# Designing a small binder for the Rpn7 PCI domain

The target is the PCI domain of Rpn7, a regulatory subunit of the 26S proteasome from Schizosaccharomyces pombe.

Target sequence: NFSGAADLLLDCMSTFSSTELLPYYDVVRYAVISGAISLDRVDVKTKIVDSPEVLAVLPQNESMSSLEACINSLYLCDYSGFFRTLADVEVNHLKCDQFLVAHYRYYVREMRRRAYAQLLESYRALSIDSMAASFGVSVDYIDRDLASFIPDNKLNCVIDRVNGVVFTNRPDE

The starting binder, 64 residues long: DKRKRADLFYAIVIAVAELMPNGSKAARRFVIKILEELLKNSEYLSREKEEELERLRREFRARA

This is the structural model for those sequences.
Amino acid sequence: NFSGAADLLLDCMSTFSSTELLPYYDVVRYAVISGAISLDRVDVKTKIVDSPEVLAVLPQNESMSSLEACINSLYLCDYSGFFRTLADVEVNHLKCDQFLVAHYRYYVREMRRRAYAQLLESYRALSIDSMAASFGVSVDYIDRDLASFIPDNKLNCVIDRVNGVVFTNRPDE
Amino acid sequence: DKRKRADLFYAIVIAVAELMPNGSKAARRFVIKILEELLKNSEYLSREKEEELERLRREFRARA
Repeated sequence: NFSGAADLLLDCMSTFSSTELLPYYDVVRYAVISGAISLDRVDVKTKIVDSPEVLAVLPQNESMSSLEACINSLYLCDYSGFFRTLADVEVNHLKCDQFLVAHYRYYVREMRRRAYAQLLESYRALSIDSMAASFGVSVDYIDRDLASFIPDNKLNCVIDRVNGVVFTNRPDE
Repeated sequence: DKRKRADLFYAIVIAVAELMPNGSKAARRFVIKILEELLKNSEYLSREKEEELERLRREFRARA
């Protein structure tokens, strides 16, 4: 539903020059933040990862590099890199922003959900040990975090704690 | 969840609108489009936030 708002923000950064949007870097930042949680994988690649506007601001804005690295890591399935850079995004872009400080817990949690969903699409079964290694976290962390998403149907998976395996639910058809 | 997502996007749109109050005519019209898009999904926003979006839309329209 909010992908349309994110699309318009991303169009704004590509439609107008940095002299027309002051401060331009903040518009780029908000556009990328909104796109990262709302766009599908194809649009993330074309509108953020490959965006010449995003790439142009990176040398001049060190804080943008952590946001870009976070999104690139997710796109490239580098899940340990994604978690490390997401922690940087929380500090550099969310907690310190007067508009976003009230929302950082939701944002970070939703970004984790998207990463788990992306990983689990590649497997019918995945050991919890392997998943924890992929994200660079403890087995306890993955177990608790996944368990928090499953009851509300936020992730299509089932945890087999006896065997230490996560099973994905297949779509009917 | 839907309310938390709506509140996040509200915050983003408010932040962007505050960046561009005196931008170019074309930039202000773009903000109007973004406000209208968020208002289409306003059922999960409090009445106060919905009214603020409507106020901003009127303000930007008066200047565009």

The site is mostly helical, with aromatic and aliphatic target residues including Phe2, Leu8, Tyr30, Ile37, Phe99 and Tyr106. The binder's first two helices lie against it. All structures and outcomes here are model predictions, not experimental results. Edits always refer to the binder, and each variant is compared with the parent sequence, the best design so far.

## Variant 1

Problem: Is R5K/D7L predicted to help or hurt?

Solution: It hurts badly, leaving no reliable pose. In the parent's first helix, Arg5 packs against target Phe2 and Tyr106 and hydrogen-bonds to Tyr106 and the Ile37 backbone, while Asp7 only grazes target His103. Neither edit can be singled out.

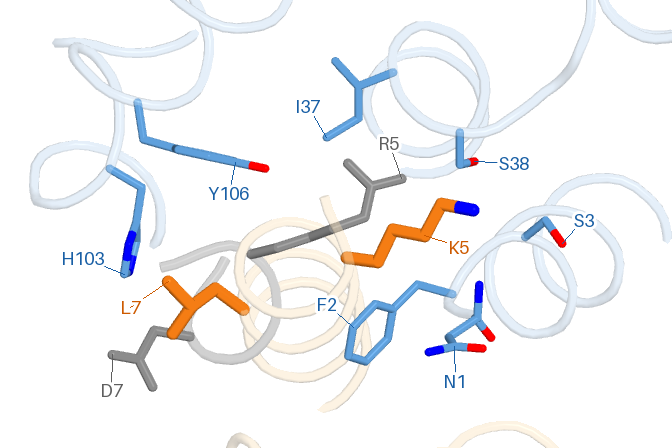
R5K/D7L overlaid on the parent's pose near target Phe2, Ile37 and Tyr106, with old side chains gray, new ones orange and target residues blue. In every panel, a dashed line is a polar contact in that particular model; the description keeps to bonds found in a majority of the models.

## Variant 2

Problem: I14V/A27L is expected to impair recognition of the target. True?

Solution: Not true; predicted recognition improves. Binder Val14 keeps the contact with target Phe99. On the second helix, Leu27 rests against target Thr15 and Phe16, where alanine made only glancing contacts. Its longer nonpolar reach may explain the gain, though binder Ala26 and Phe30 lose Phe16. This becomes the parent sequence.

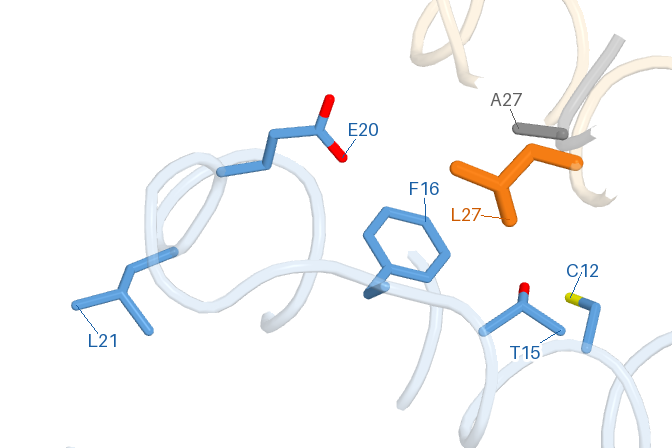
A27L beside target Thr15 and Phe16.

## Variant 3

Problem: Say whether I12F/I34V hurts or helps predicted binding.

Solution: It hurts greatly. Binder Phe12 adds target Ile33 and Leu100 to its neighbours Tyr30 and Ser34, and Val34 still meets target Leu8 and Leu9. However, binder Leu8 loses target Tyr107, so the ring may crowd the first helix out of place.

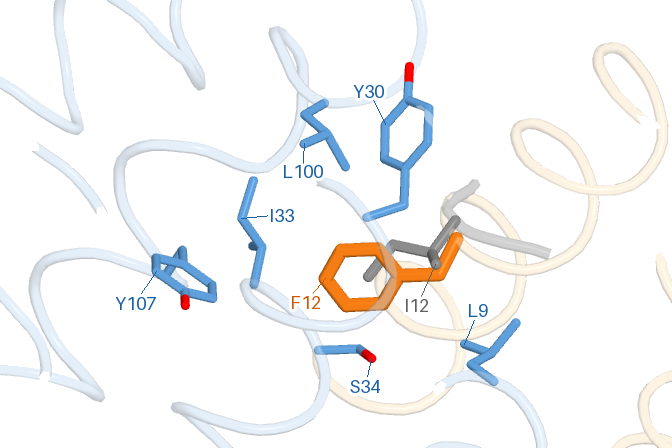
I12F among target Tyr30, Ile33, Ser34 and Leu100.

## Variant 4

Problem: Predict the consequence of L19M/A26L/L38V for target engagement.

Solution: Probably no real change, so the parent stays. Binder Met19 keeps target Asp26 and Tyr30 but loses Val27, Leu26 makes firmer contact with target Thr15, and Val38 still meets target Phe2. These nonpolar swaps may be neutral or may cancel out.

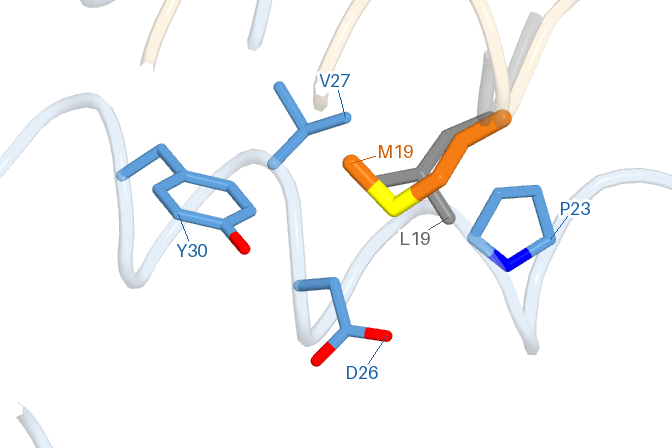
L19M near target Asp26, Val27 and Tyr30.

## Variant 5

Problem: Should F9M/E37Q help or hurt in the model?

Solution: It hurts. Binder Phe9 spans target Phe2, Ser34 and Ile37; methionine keeps Phe2 and reaches Ala5 but loses the other two. Binder Gln37 keeps glutamate's partners, target Gly4, Ala5 and Leu8, making the missing ring the likelier cause.

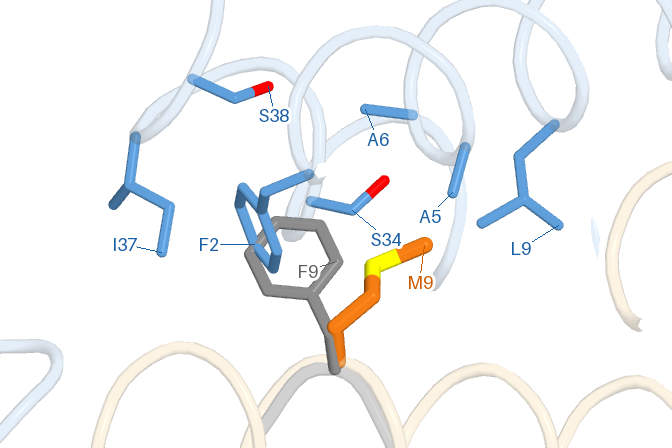
F9M near target Phe2, Ala5, Ser34 and Ile37.

## Variant 6

Problem: L8V/E18L would impair predicted recognition. True?

Solution: True, severely, and the binder cannot be placed with confidence. The parent's Leu8 nestles against target His103, Tyr106 and Tyr107, which shorter valine may fail to reach. Replacing binder Glu18, beside target Phe99, could also contribute.

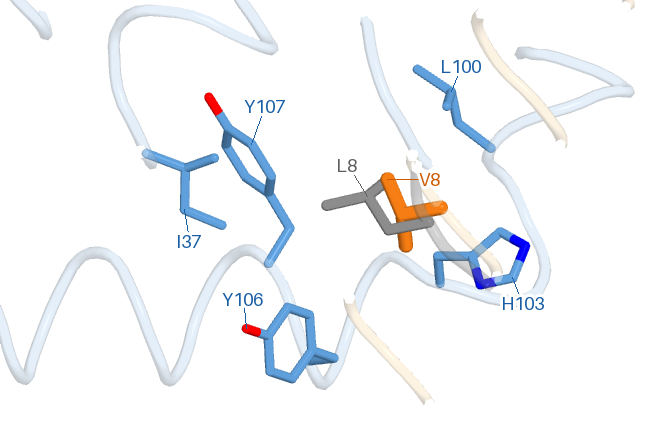
L8V overlaid on the parent's pose near target His103, Tyr106 and Tyr107.

## Variant 7

Problem: Say whether A15L/L19F/F30Y is expected to hurt or help binding.

Solution: It hurts greatly, with no dependable pose. All three edits enlarge interface residues: Ala15 against target Tyr30 and Phe99, Leu19 against target Asp26, Val27 and Tyr30, and Phe30 against target Asp11, Cys12 and Thr15. Crowding is plausible.

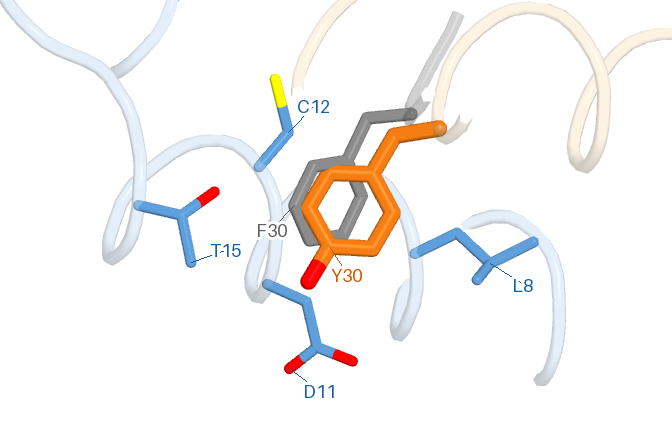
F30Y with target Asp11, Cys12 and Thr15.

## Variant 8

Problem: What does the model predict for engagement after L8G/F9Y?

Solution: Probably much weaker engagement, and no settled pose. Glycine removes the side chain facing target His103, Tyr106 and Tyr107 and tends to loosen helices. Tyrosine adds a hydroxyl that may fit poorly near target Phe2 and Ile37.

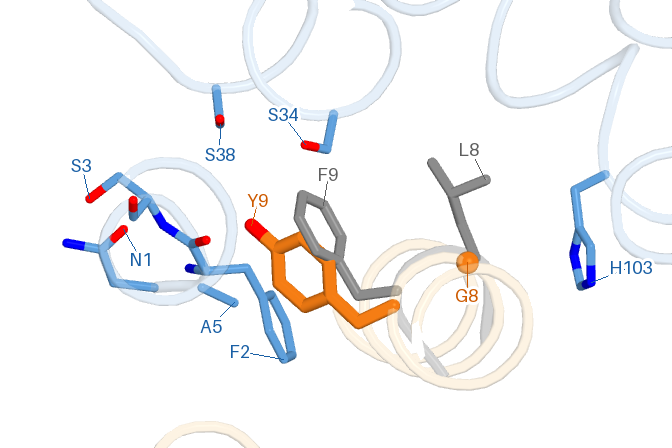
L8G/F9Y overlaid on the parent's pose near target Phe2, Ser34 and His103.

## Variant 9

Problem: Is M20S/F30Y/E37A likely to help or hurt?

Solution: It is predicted to hurt badly. In the binder's loop, Ser20 gives up methionine's contacts with target Phe16 and Val27. Binder Ala37 loses target Gly4 and Ala5 and hardly reaches Leu8. Binder Tyr30 keeps its partners and adds target Leu8, so lost packing from the two shortened side chains may be responsible.

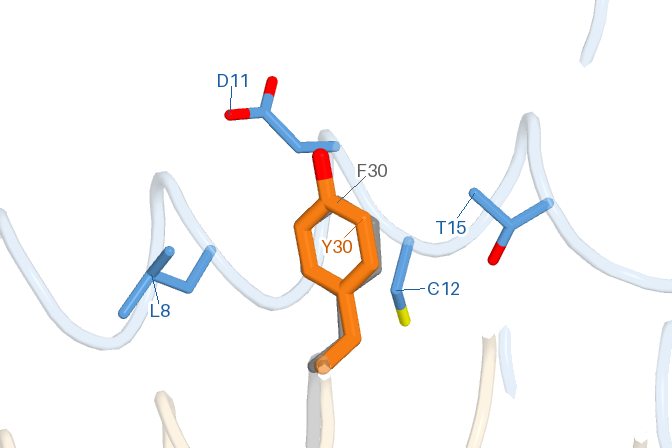
F30Y beside target Leu8, Asp11, Cys12 and Thr15.

## Variant 10

Problem: R5L/A11V/A15Y should impair recognition in the model. True?

Solution: True, by a wide margin. Binder Leu5 keeps target Phe2 and Tyr106 but lacks the hydrogen bond to Ile37. Val11 presses closer to target Phe99 and His103, and Tyr15 still meets target Tyr30 and Phe99. Binder Leu8, Phe9 and Val14 each lose a partner while other contacts form, suggesting that added bulk shifts the helix.

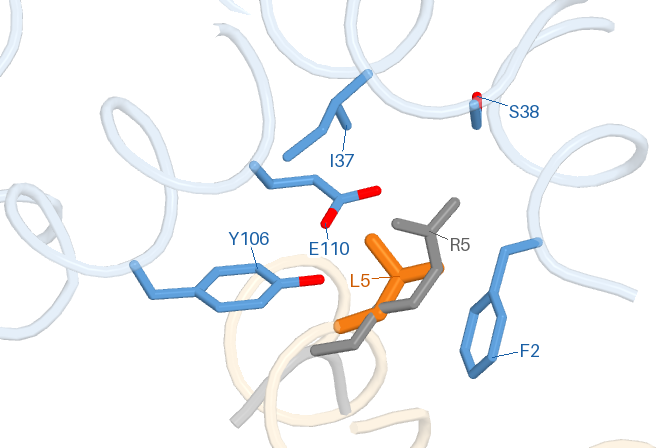
R5L near target Phe2, Ile37 and Tyr106.

## Variant 11

Problem: Say whether L8E/K33R hurts or helps modelled binding.

Solution: It hurts greatly, and no convincing pose emerges. Glutamate brings a charge to leucine's place against target His103, Tyr106 and Tyr107, where shedding water is probably costly. K33R, beside target Leu8, keeps its charge and seems the milder edit.

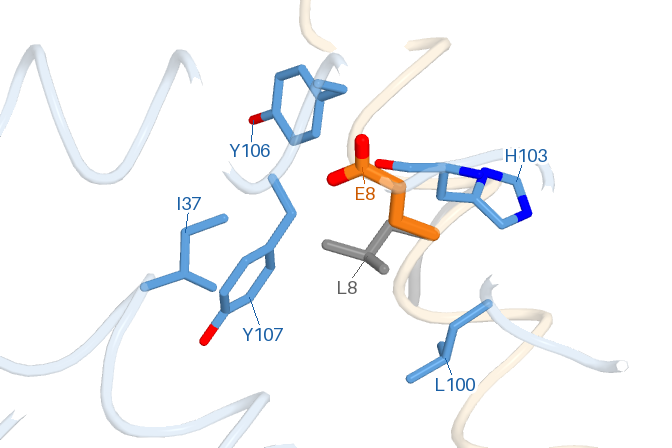
L8E overlaid on the parent's pose near target His103, Tyr106 and Tyr107.

## Variant 12

Problem: Predict how A15F/L27H/F30K affects target engagement.

Solution: Probably far weaker engagement, with the pose uncertain. A ring replaces the methyl facing target Tyr30 and Phe99, while polar side chains replace nonpolar ones along target Asp11, Cys12, Thr15 and Phe16. Any of these could disrupt packing.

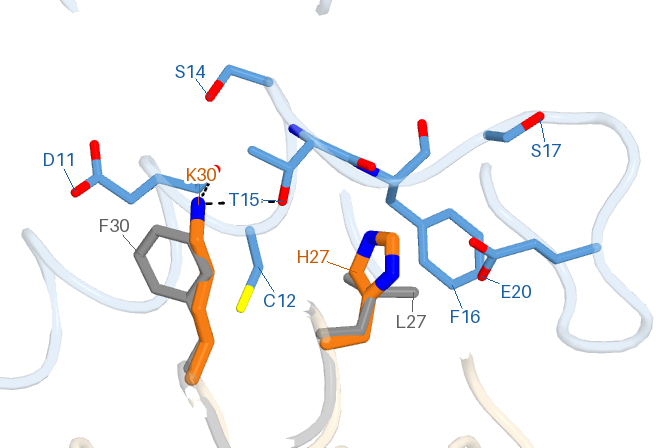
L27H/F30K near target Asp11, Cys12, Thr15 and Phe16.

## Variant 13

Problem: Does F9L/F30M/I34L help or hurt the prediction?

Solution: It hurts. Binder Leu9 keeps only target Phe2, losing Ser34 and Ile37 as methionine did. Binder Met30 shifts to target Leu9, Cys12, Phe16 and Val27, and Leu34 adds target Ala5. Binder Leu38 and Asn41 both lose target Phe2. The missing ring at position 9 is again a suspect.

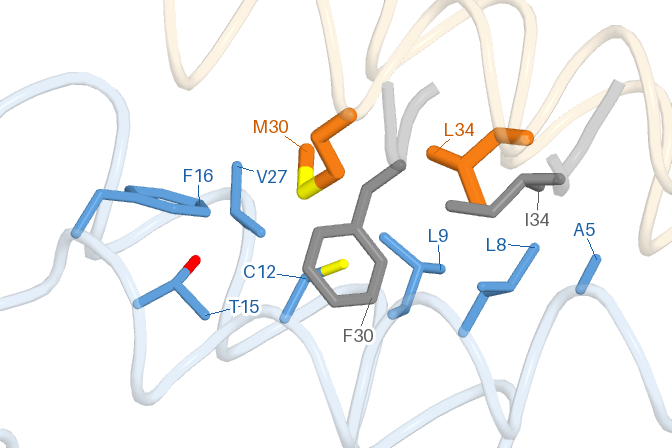
F30M/I34L near target Ala5, Leu8, Leu9, Cys12 and Phe16.

## Variant 14

Problem: E18S/S24R is predicted to impair recognition. True?

Solution: True. Binder Ser18 scarcely reaches target Phe99, against which the longer glutamate packs. In the binder's loop, Arg24 only brushes target Phe16 where serine has no lasting contact, apparently too little to compensate.

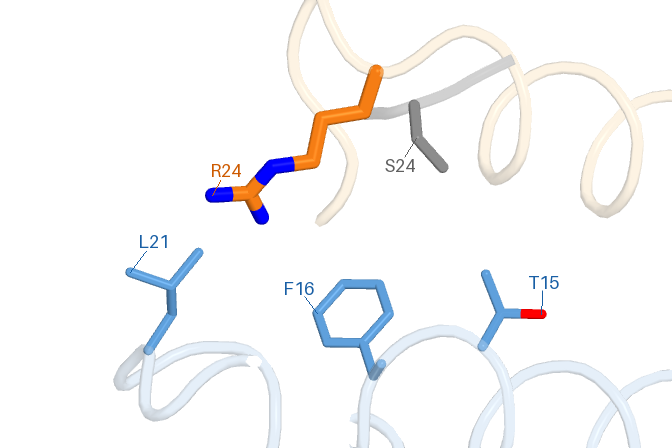
S24R near target Thr15, Phe16 and Leu21.

## Variant 15

Problem: Say whether R5M/N41H should hurt or help predicted binding.

Solution: It helps. Binder Met5 keeps target Phe2 and Tyr106 and trades the hydrogen bond to Ile37 for packing against it. On the second helix, His41 keeps target Phe2, packs against Asn1 and hydrogen-bonds to its backbone. Binder Leu8 also gains target Ile37, and Phe9 gains target Ala5 and Ala6. Either edit may drive the gain, and both enter the parent sequence.

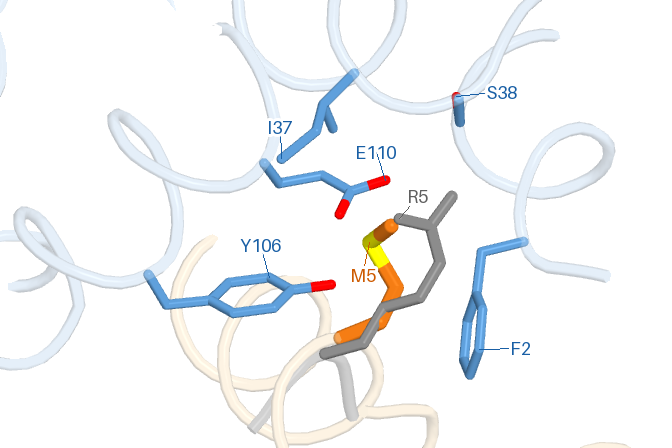
R5M beside target Phe2, Ile37 and Tyr106.

## Variant 16

Problem: Predict the effect of M20L/G23A/F30M on target engagement.

Solution: Probably stronger engagement. Binder Leu20 keeps target Phe16 and Val27. Met30 keeps target Asp11, Cys12 and Thr15 and adds Leu8. Ala23 loses a faint contact with target Glu20 but may stiffen the binder's loop. F30M also appears in the weaker variant 13, so it cannot take the credit alone. All three edits are kept.

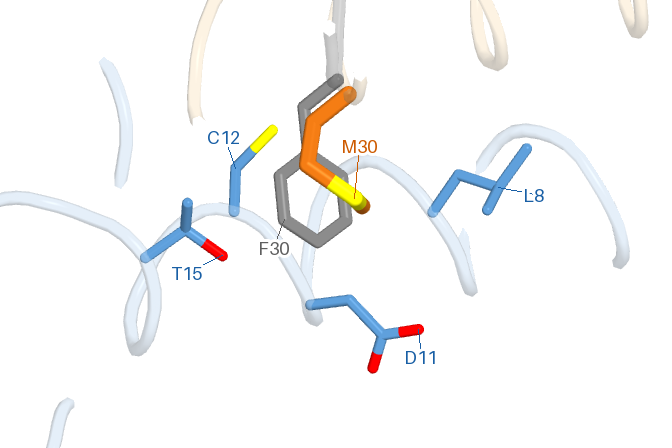
F30M beside target Leu8, Asp11, Cys12 and Thr15.

## What the target wants

Variant 16 is the best design, carrying R5M/I14V/M20L/G23A/A27L/F30M/N41H. It is predicted to be far better than the start, with a confidently modelled interface.

Final sequence: DKRKMADLFYAIVVAVAELLPNASKALRRMVIKILEELLKHSEYLSREKEEELERLRREFRARA

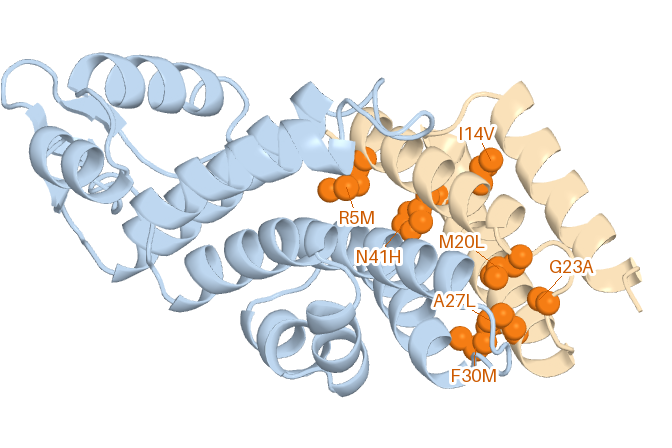
The final complex, with the target pale blue, the binder pale orange and side chains that differ from the start as orange spheres.

Because edits come in groups, preferences at single positions are inferences. On the binder's first helix, the predictions favor Leu8 against target His103, Tyr106 and Tyr107, and Phe9 between target Phe2 and Ser34. Ile12 and a small Ala15 suit target Tyr30, while Met5 fits against target Phe2, Ile37 and Tyr106.

Further along the binder, they favor flexible or branched nonpolar side chains: Leu20, Leu27 and Met30 cover the target surface around Cys12, Thr15 and Phe16. Binder His41 offers a hydrogen bond to the target backbone, and Glu18 and Glu37 supply length for packing.

The predictions argue against shrinking or charging binder position 8, replacing Phe9, enlarging positions 12 or 15, putting tyrosine or lysine at 30, and trimming 18, 20 or 37 to small residues. This target appears to reward a close, largely nonpolar fit over added bulk.